Client: The site on FapR, a transcription factor from Bacillota, is a stretch of strands where lysines and arginines lie among nonpolar and aromatic side chains. How does a 63-residue minibinder accommodate both kinds of chemistry?

The target sequence is: MVRIAREKRHALLSRRIEENPFINDEELAEEFSVSVATIRLDRMALGIPELRMRIKKRAEAAQAQQHRTDVMGDLIECNVGKDAISIMMATEDMVDAAHVVQSRYLYAQADSLTKAVLNLPVCIIAVANLKYKQPVTVGDRLVARAEVIRQRDQKYYVWVKIRKNAKEVFRAKFIVESLE

The starting binder is: WDEFLRSIIRSMYAINEIELYLPEEEIDELDDALDNLVADEDATLEDWKEFLEELEEILEEAQ

Here is the predicted structure of the unmutated complex.
């Protein structure tokens, strides 16, 4: 059992949240071997808002810096030409009769994020290599991360991975061609 | 298509076919190897040929 003095825990907690802004209190409680209530009190003492508010603030900041409005879900972070993050909540209008989110919504999140991270005036996805790893249901919070792996001439190789908590539910490998 | 792009696409198809036979952890390793080769600005067409040959051997052994 590893217990850390409050002062040292506060410093480590701040750094951990900076490293992963989407880590929830349950995950933090597990990592630091303390109760969720202790984590909540620590965040309050540090002035760190709850997860939902942290997500909201990052989304507002990212959208203020980005002119595009076609991202599926909320654009949370966008380093043009490098990487980007978006979050989409799975809602009732996305599911089929089996109550599973239909594949086109995961694709749309990945596709829209890819176009945002590249920020190209005119482009097409020339190749999409997709894998649907896990079913997604209503209420799931889907965190997508796009990374630009390589550019050669007018072509870009982009990863997108979508996670539910720590579990990857979808990944795409895109070859995108700029038309200008 | 240039030859590098064609090699990337052929590798994707090969890994997709290998996935029919091997567990996810091994496929994740092949996916990572592909992505690392794509990211390598110094990779040559011979490097790609060798990678594709390795994928074909894996597929033959898995079937």
């Amino acid at each position: 059992m590893v217990r850390i003095a409050r002062e040292k825990r506060h410093a480590l907690l701040s750094r951990r949240i900076e490293e992963n802004p989407f880590i929830n209190d349950e995950e933090l409680a597990e990592e630091f071997s303390v109760s969720v209530a202790t984590i909540r009190l620590d965040r309050m003492a540090l002035g760190i808002p709850e997860l939902r508010m942290r997500i909201k603030k990052r989304a507002e900041a990212a959208q203020a810096q980005q002119h595009r409005t076609d991202v599926m879900g909320d654009l949370i972070e966008c380093n043009v030409g490098k990487d980007a993050i978006s979050i989409m909540m799975a809602t009732e209008d996305m599911v089929d009769a089996a109550h599973v989110v239909q594949s086109r919504y995961l694709y749309a999140q990945a596709d829209s994020l890819t176009k945002a991270v590249l920020n190209l005036p005119v482009c097409i996805i020339a190749v999409a290599n997709l894998k649907y790893k896990q079913p997604v249901t209503v209420g799931d919070r889907l965190v997508a991360r796009a990374e630009v792996i390589r550019q050669r001439d007018q072509k870009y190789y982009v990863w997108v991975k979508i996670r539910k908590n720590a579990k990857e539910v979808f990944r795409a490998k895109f070859i995108v061609e700029s038309l200008e | 298509w240039d030859e590098f792009l064609r090699s990337i696409i052929r590798s994707m198809y090969a890994i997709n076919e290998i996935e029919l036979y091997l567990p996810e952890e091994e496929i994740d390793e092949l996916d990572d190897a592909l992505d690392n080769l794509v990211a390598d600005e110094d990779a040559t067409l011979e490097d790609w040929k060798e990678f594709l040959e390795e994928l074909e051997e894996i597929l033959e052994e898995a079937q």

Consultant: The binder presents two helices, and each design is compared with the parent sequence, meaning the best one so far. All structures and binding effects here are computed predictions, not experimental findings.

Client: What does V38→Y do in the binder's second helix?

Consultant: It gives a predicted loss. V38 rests against the target's R150 and Y157 and has a backbone hydrogen bond to R150. Tyrosine may be too bulky here, but the variant cannot be placed reliably, so its contacts are unknown.

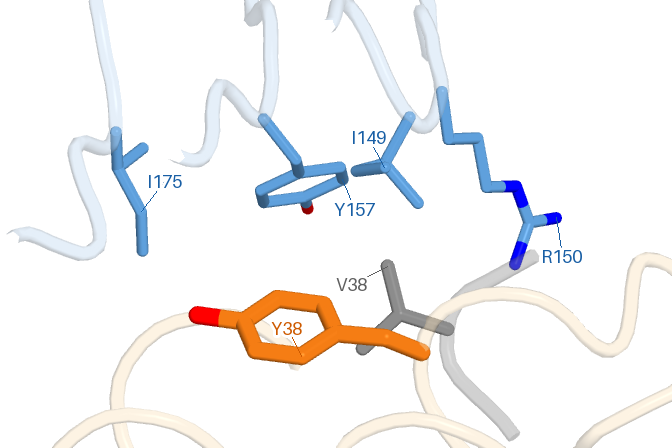
V38→Y near target I149, R150, Y157 and I175, with the old side chain gray, the new one orange and target residues blue. Each close-up shows one of several predicted models, with close polar atoms joined by dashes; some don't hold up in repeat predictions, and the text doesn't count them.

Client: And I9→L, in the first helix?

Consultant: Predicted binding is about the same. Both isomers lie against target V127 and I175, and the contacts that shift elsewhere bring no net advantage. The starting binder remains the parent sequence.

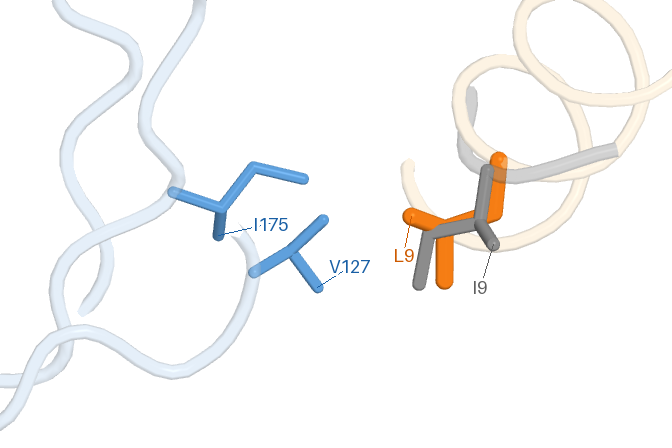
I9→L beside target V127 and I175.

Client: What about L5→D, earlier in that helix?

Consultant: That is a large predicted gain, and it becomes the parent sequence. Leucine touches target K155 and I175. Aspartate keeps the K155 contact, forms salt bridges with R152 and K155, and hydrogen-bonds to Y157. The binder's W1 also settles against target A126, K155 and I175. A carboxylate probably suits this spot because it pairs with charged and polar groups that leucine cannot satisfy.

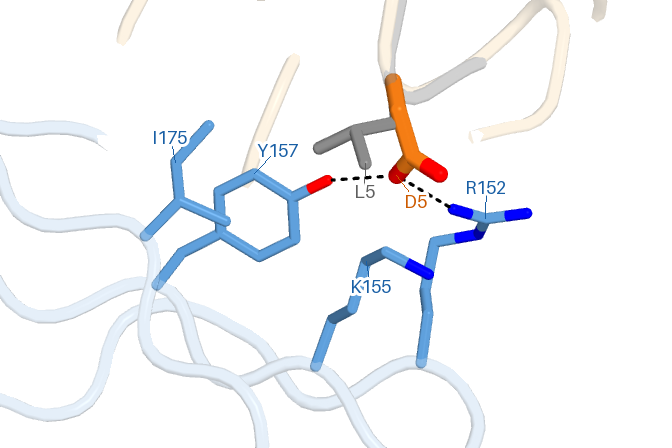
L5→D with target R152, K155, Y157 and I175.

Client: How does Y13→F fare, also in the first helix?

Consultant: The prediction is essentially unchanged. Tyrosine only grazes target V127, A128 and N129, and phenylalanine grazes N129, so the hydroxyl seems to contribute little. Y13 stays.

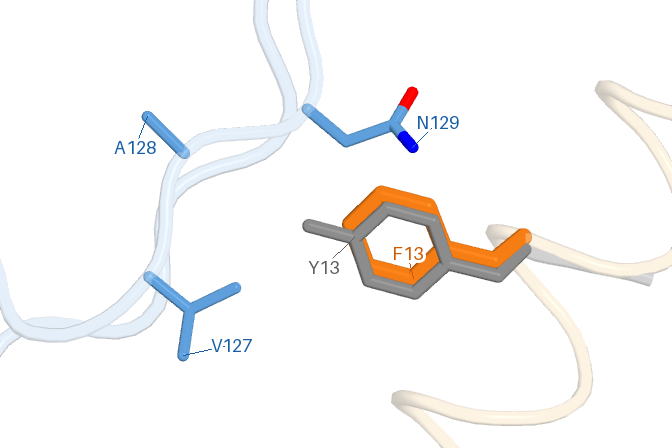
Y13→F near target V127, A128 and N129.

Client: Suppose a loop charge is reversed with E41→K?

Consultant: Neither gain nor loss is predicted, and E41 stays. Either side chain leans on target R150 without a salt bridge, which suggests that this contact depends little on charge.

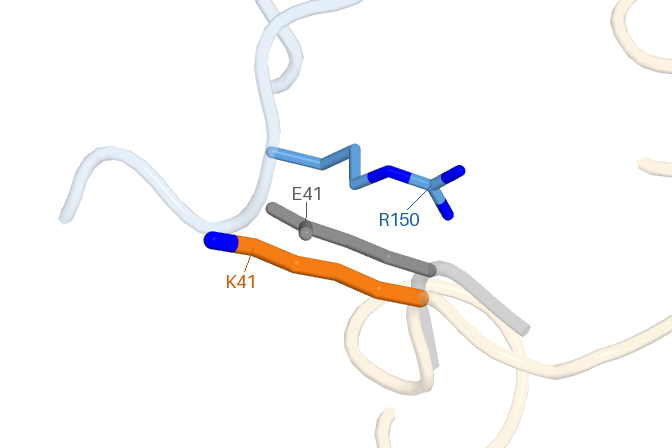
E41→K beside target R150.

Client: What happens with F4→D in the first helix?

Consultant: A loss is predicted, so F4 is retained. Its ring lies against target R152. Aspartate still touches R152 and forms salt bridges with it and R150, but the binder's D5 loses its own bridge to R152, and binder D2 ends up near the like-charged target D153. The adjacent aspartates may compete for one arginine, while the ring's broad packing surface is gone.

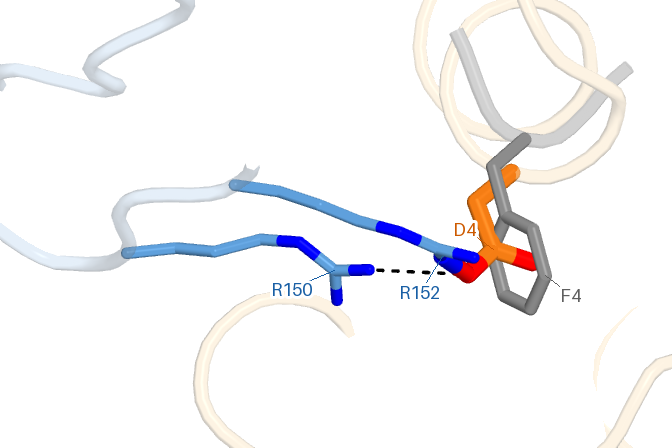
F4→D with target R150 and R152.

Client: And D32→Q in the second helix?

Consultant: It makes no appreciable predicted difference and is not kept. Neither residue has a persistent contact with the target, so removing this charge probably leaves the interface alone.

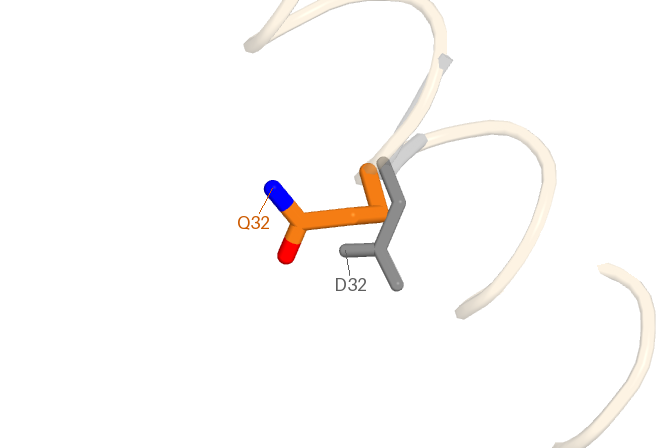
D32→Q, with no target residue close enough to be drawn.

Client: What about W1→M together with E41→P, both in loops?

Consultant: The design comes out level with the parent sequence, which stands. W1 lies against target A126, K155 and I175, whereas methionine merely brushes K155. Proline likewise keeps only a glancing contact with target R150. The contacts do not explain why this reduced packing goes unpenalized.

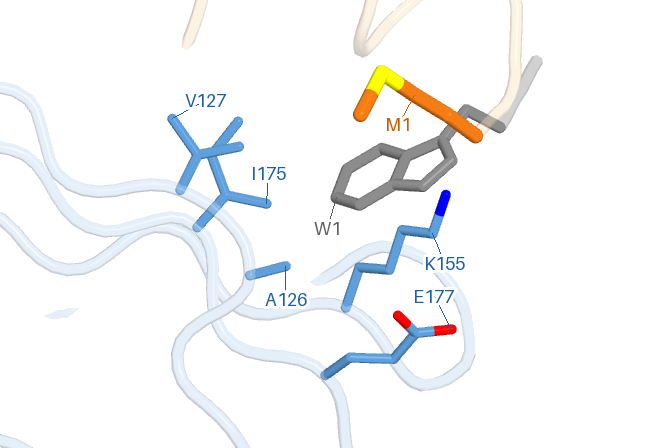
W1→M near target A126, V127, K155, I175 and E177.

Client: How does L37→E do in the second helix?

Consultant: It brings a predicted loss and is dropped. Leucine scarcely reaches target R150, and glutamate finds no lasting partner. Elsewhere, binder M12 trades target K173 for W159, and binder D28 gains a salt bridge with target K133. These changes offer no clear cause, though leucine may help support the binder's own fold.

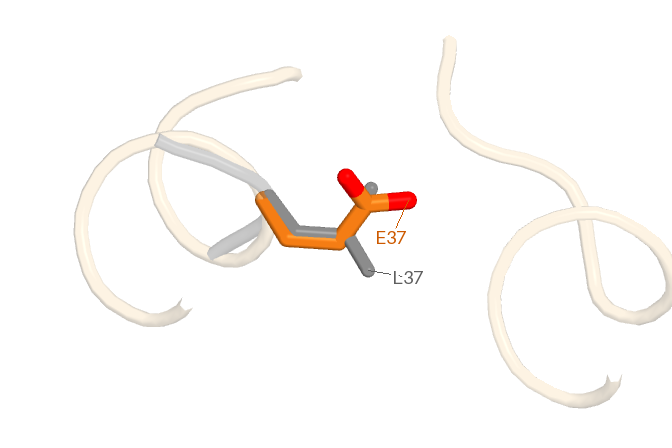
L37→E, with no target residue near enough to show.

Client: What does E19→K do in the first helix?

Consultant: The result is a predicted loss, so E19 stays. Its salt bridge with target K131 gives way to a positive charge beside that same lysine, and repulsion is the likely cost. Binder I9 also loses target V127, while binder M12 gains target W159.

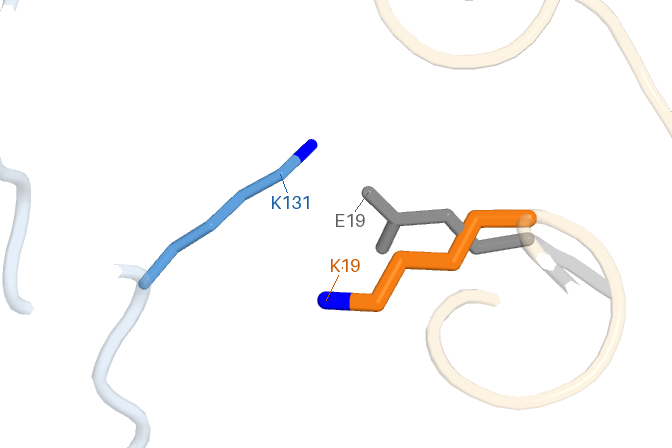
E19→K beside target K131.

Client: And E19→K combined with the loop substitution E41→I?

Consultant: This time the predicted loss is large, and neither is kept. In the parent sequence, E19 pairs with target K131 and E41 rests on target R150, but the variant has no dependable bound arrangement to compare. The charge reversal plausibly hurts again. Isoleucine's share is uncertain without a design carrying it alone.

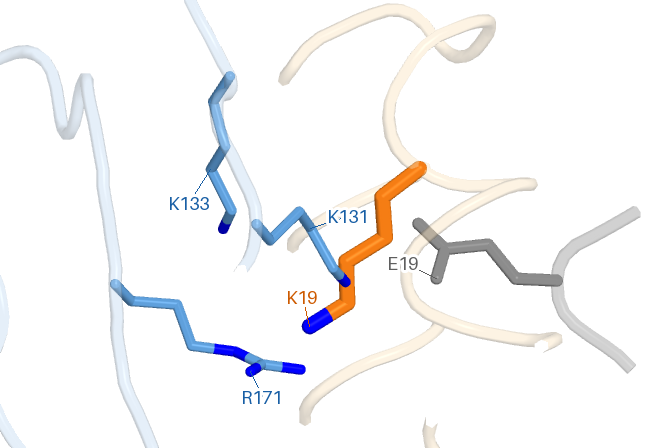
E19→K laid onto the parent sequence's pose, with target K131, K133 and R171.

Client: What about M12→F, in the middle of the first helix?

Consultant: A gain is predicted, and this design becomes the parent sequence. Methionine contacts target N129 and K173, and phenylalanine keeps both while also reaching V127. The rigid ring probably covers the strand surface better, even though binder I9 loses its contacts with target V127 and I175.

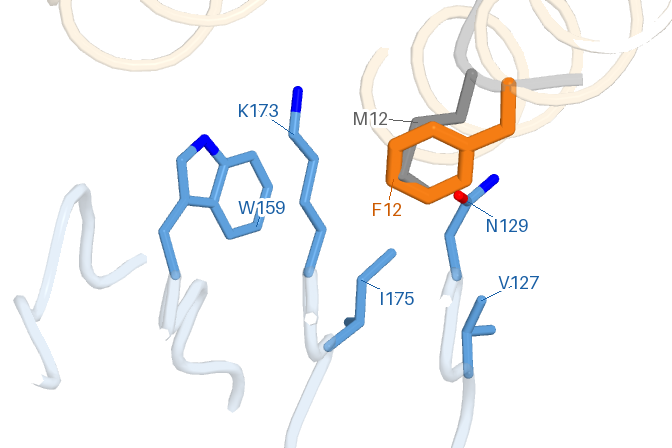
M12→F among target V127, N129, W159, K173 and I175.

Client: How does A39→Y fare in the second helix?

Consultant: Predicted binding holds steady, so A39 remains. Alanine hardly meets target I149, while tyrosine packs against it. An added contact does not necessarily improve a design.

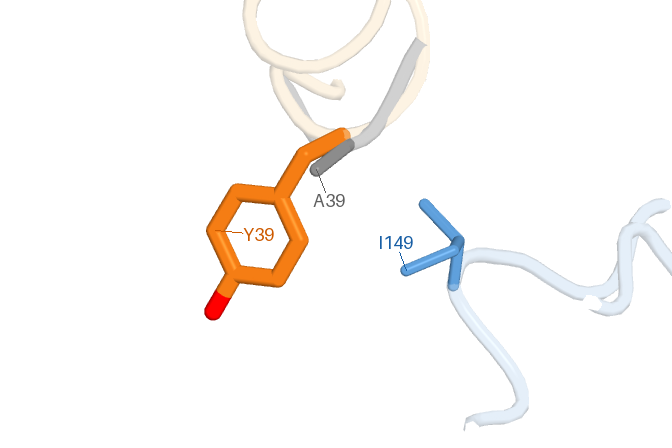
A39→Y beside target I149.

Client: What happens with N16→D and L20→H together in the first helix?

Consultant: The pair yields a predicted gain, and both enter the parent sequence. N16 only skims target N129 and K131, whereas aspartate hydrogen-bonds to N129 and forms a salt bridge with K131. Neither leucine nor histidine at position 20 holds a contact with the target. Elsewhere, binder I9 regains target V127, while binder W1 loses target I175 and binder D31 loses its bridge to target R171. The aspartate's bonds offer a plausible explanation, but the effects of the two substitutions cannot be separated.

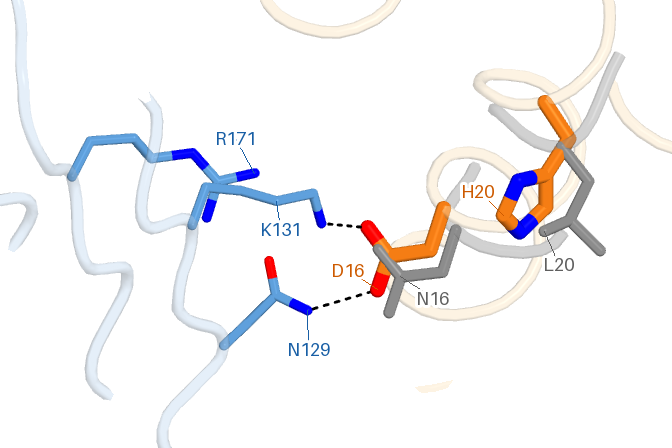
N16→D and L20→H with target N129, K131 and R171.

Client: And I9→V in the first helix with D40→N in the loop?

Consultant: The prediction barely moves, and the parent sequence stands. Valine touches target V127 as isoleucine does. Asparagine preserves the backbone hydrogen bond to target R150, which presumably needs no negative charge.

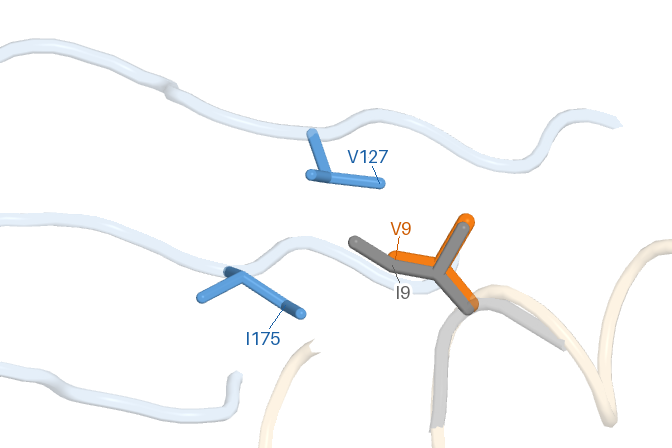
I9→V, from the paired substitution, near target V127 and I175.

Client: What does I9→V do alone?

Consultant: It too is neutral in the prediction and is not adopted. The contact with target V127 survives the shorter side chain. Taken with the earlier leucine, this suggests that position 9 accepts several aliphatic shapes.

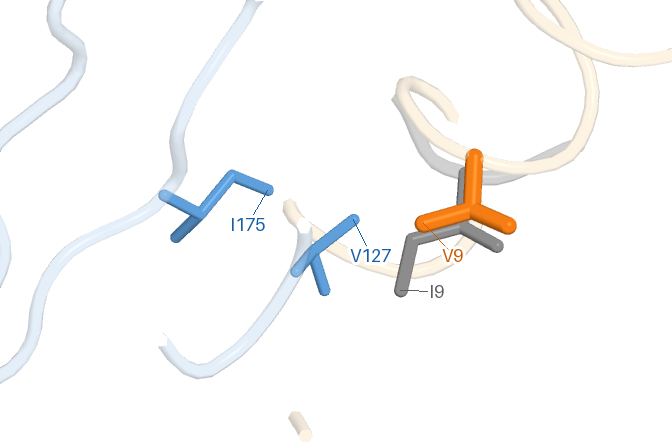
I9→V alone, near target V127 and I175.

Client: Which design is best overall?

Consultant: The one carrying L5→D, M12→F, N16→D and L20→H. It shows a large predicted gain over the start, and its interface is modelled with confidence.

Its sequence is: WDEFDRSIIRSFYAIDEIEHYLPEEEIDELDDALDNLVADEDATLEDWKEFLEELEEILEEAQ

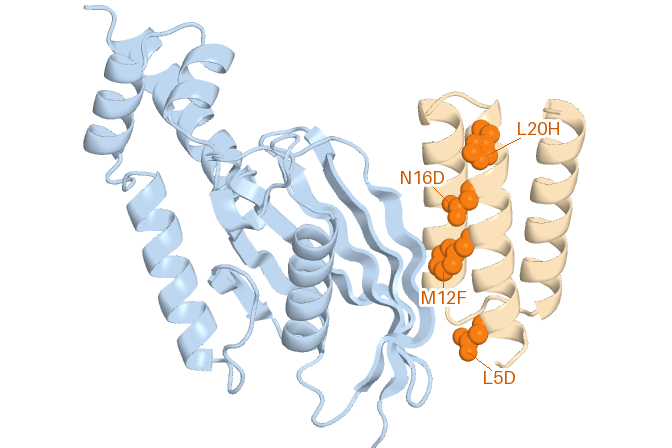
The whole final complex, with the target pale blue, the binder pale orange and side chains that differ from the start as orange spheres.

Client: So what does this target want from a binder?

Consultant: The predictions favor carboxylates placed where they meet both a positive charge and a hydrogen-bond donor. The clearest case is binder D5, against target R152, K155 and Y157. Binder D16 follows that pattern at target K131 and N129, although its evidence is shared with H20, and binder E19 also pairs with K131. On the second helix, D31 and D35 bridge to target K173, and D35 hydrogen-bonds to target W159, though no substitution tests either.

Between the charges, the predictions favor aromatic rings at binder positions 4 and 12. F4 covers target R150, R152 and Y157, while F12 covers V127, N129, W159 and K173. They also favor compact valine over tyrosine at position 38, against target I149, Y157 and W159. Binder positions 1, 9, 13, 32, 39 and 40 tolerate the substitutions tried, and 41 accepts lysine or proline.

The changes to avoid are a positive charge facing target K131, a bulky ring at binder position 38, and an acid in place of binder F4 or L37. Even on this basic surface, the predicted value of a negative charge depends on where it sits and what it replaces.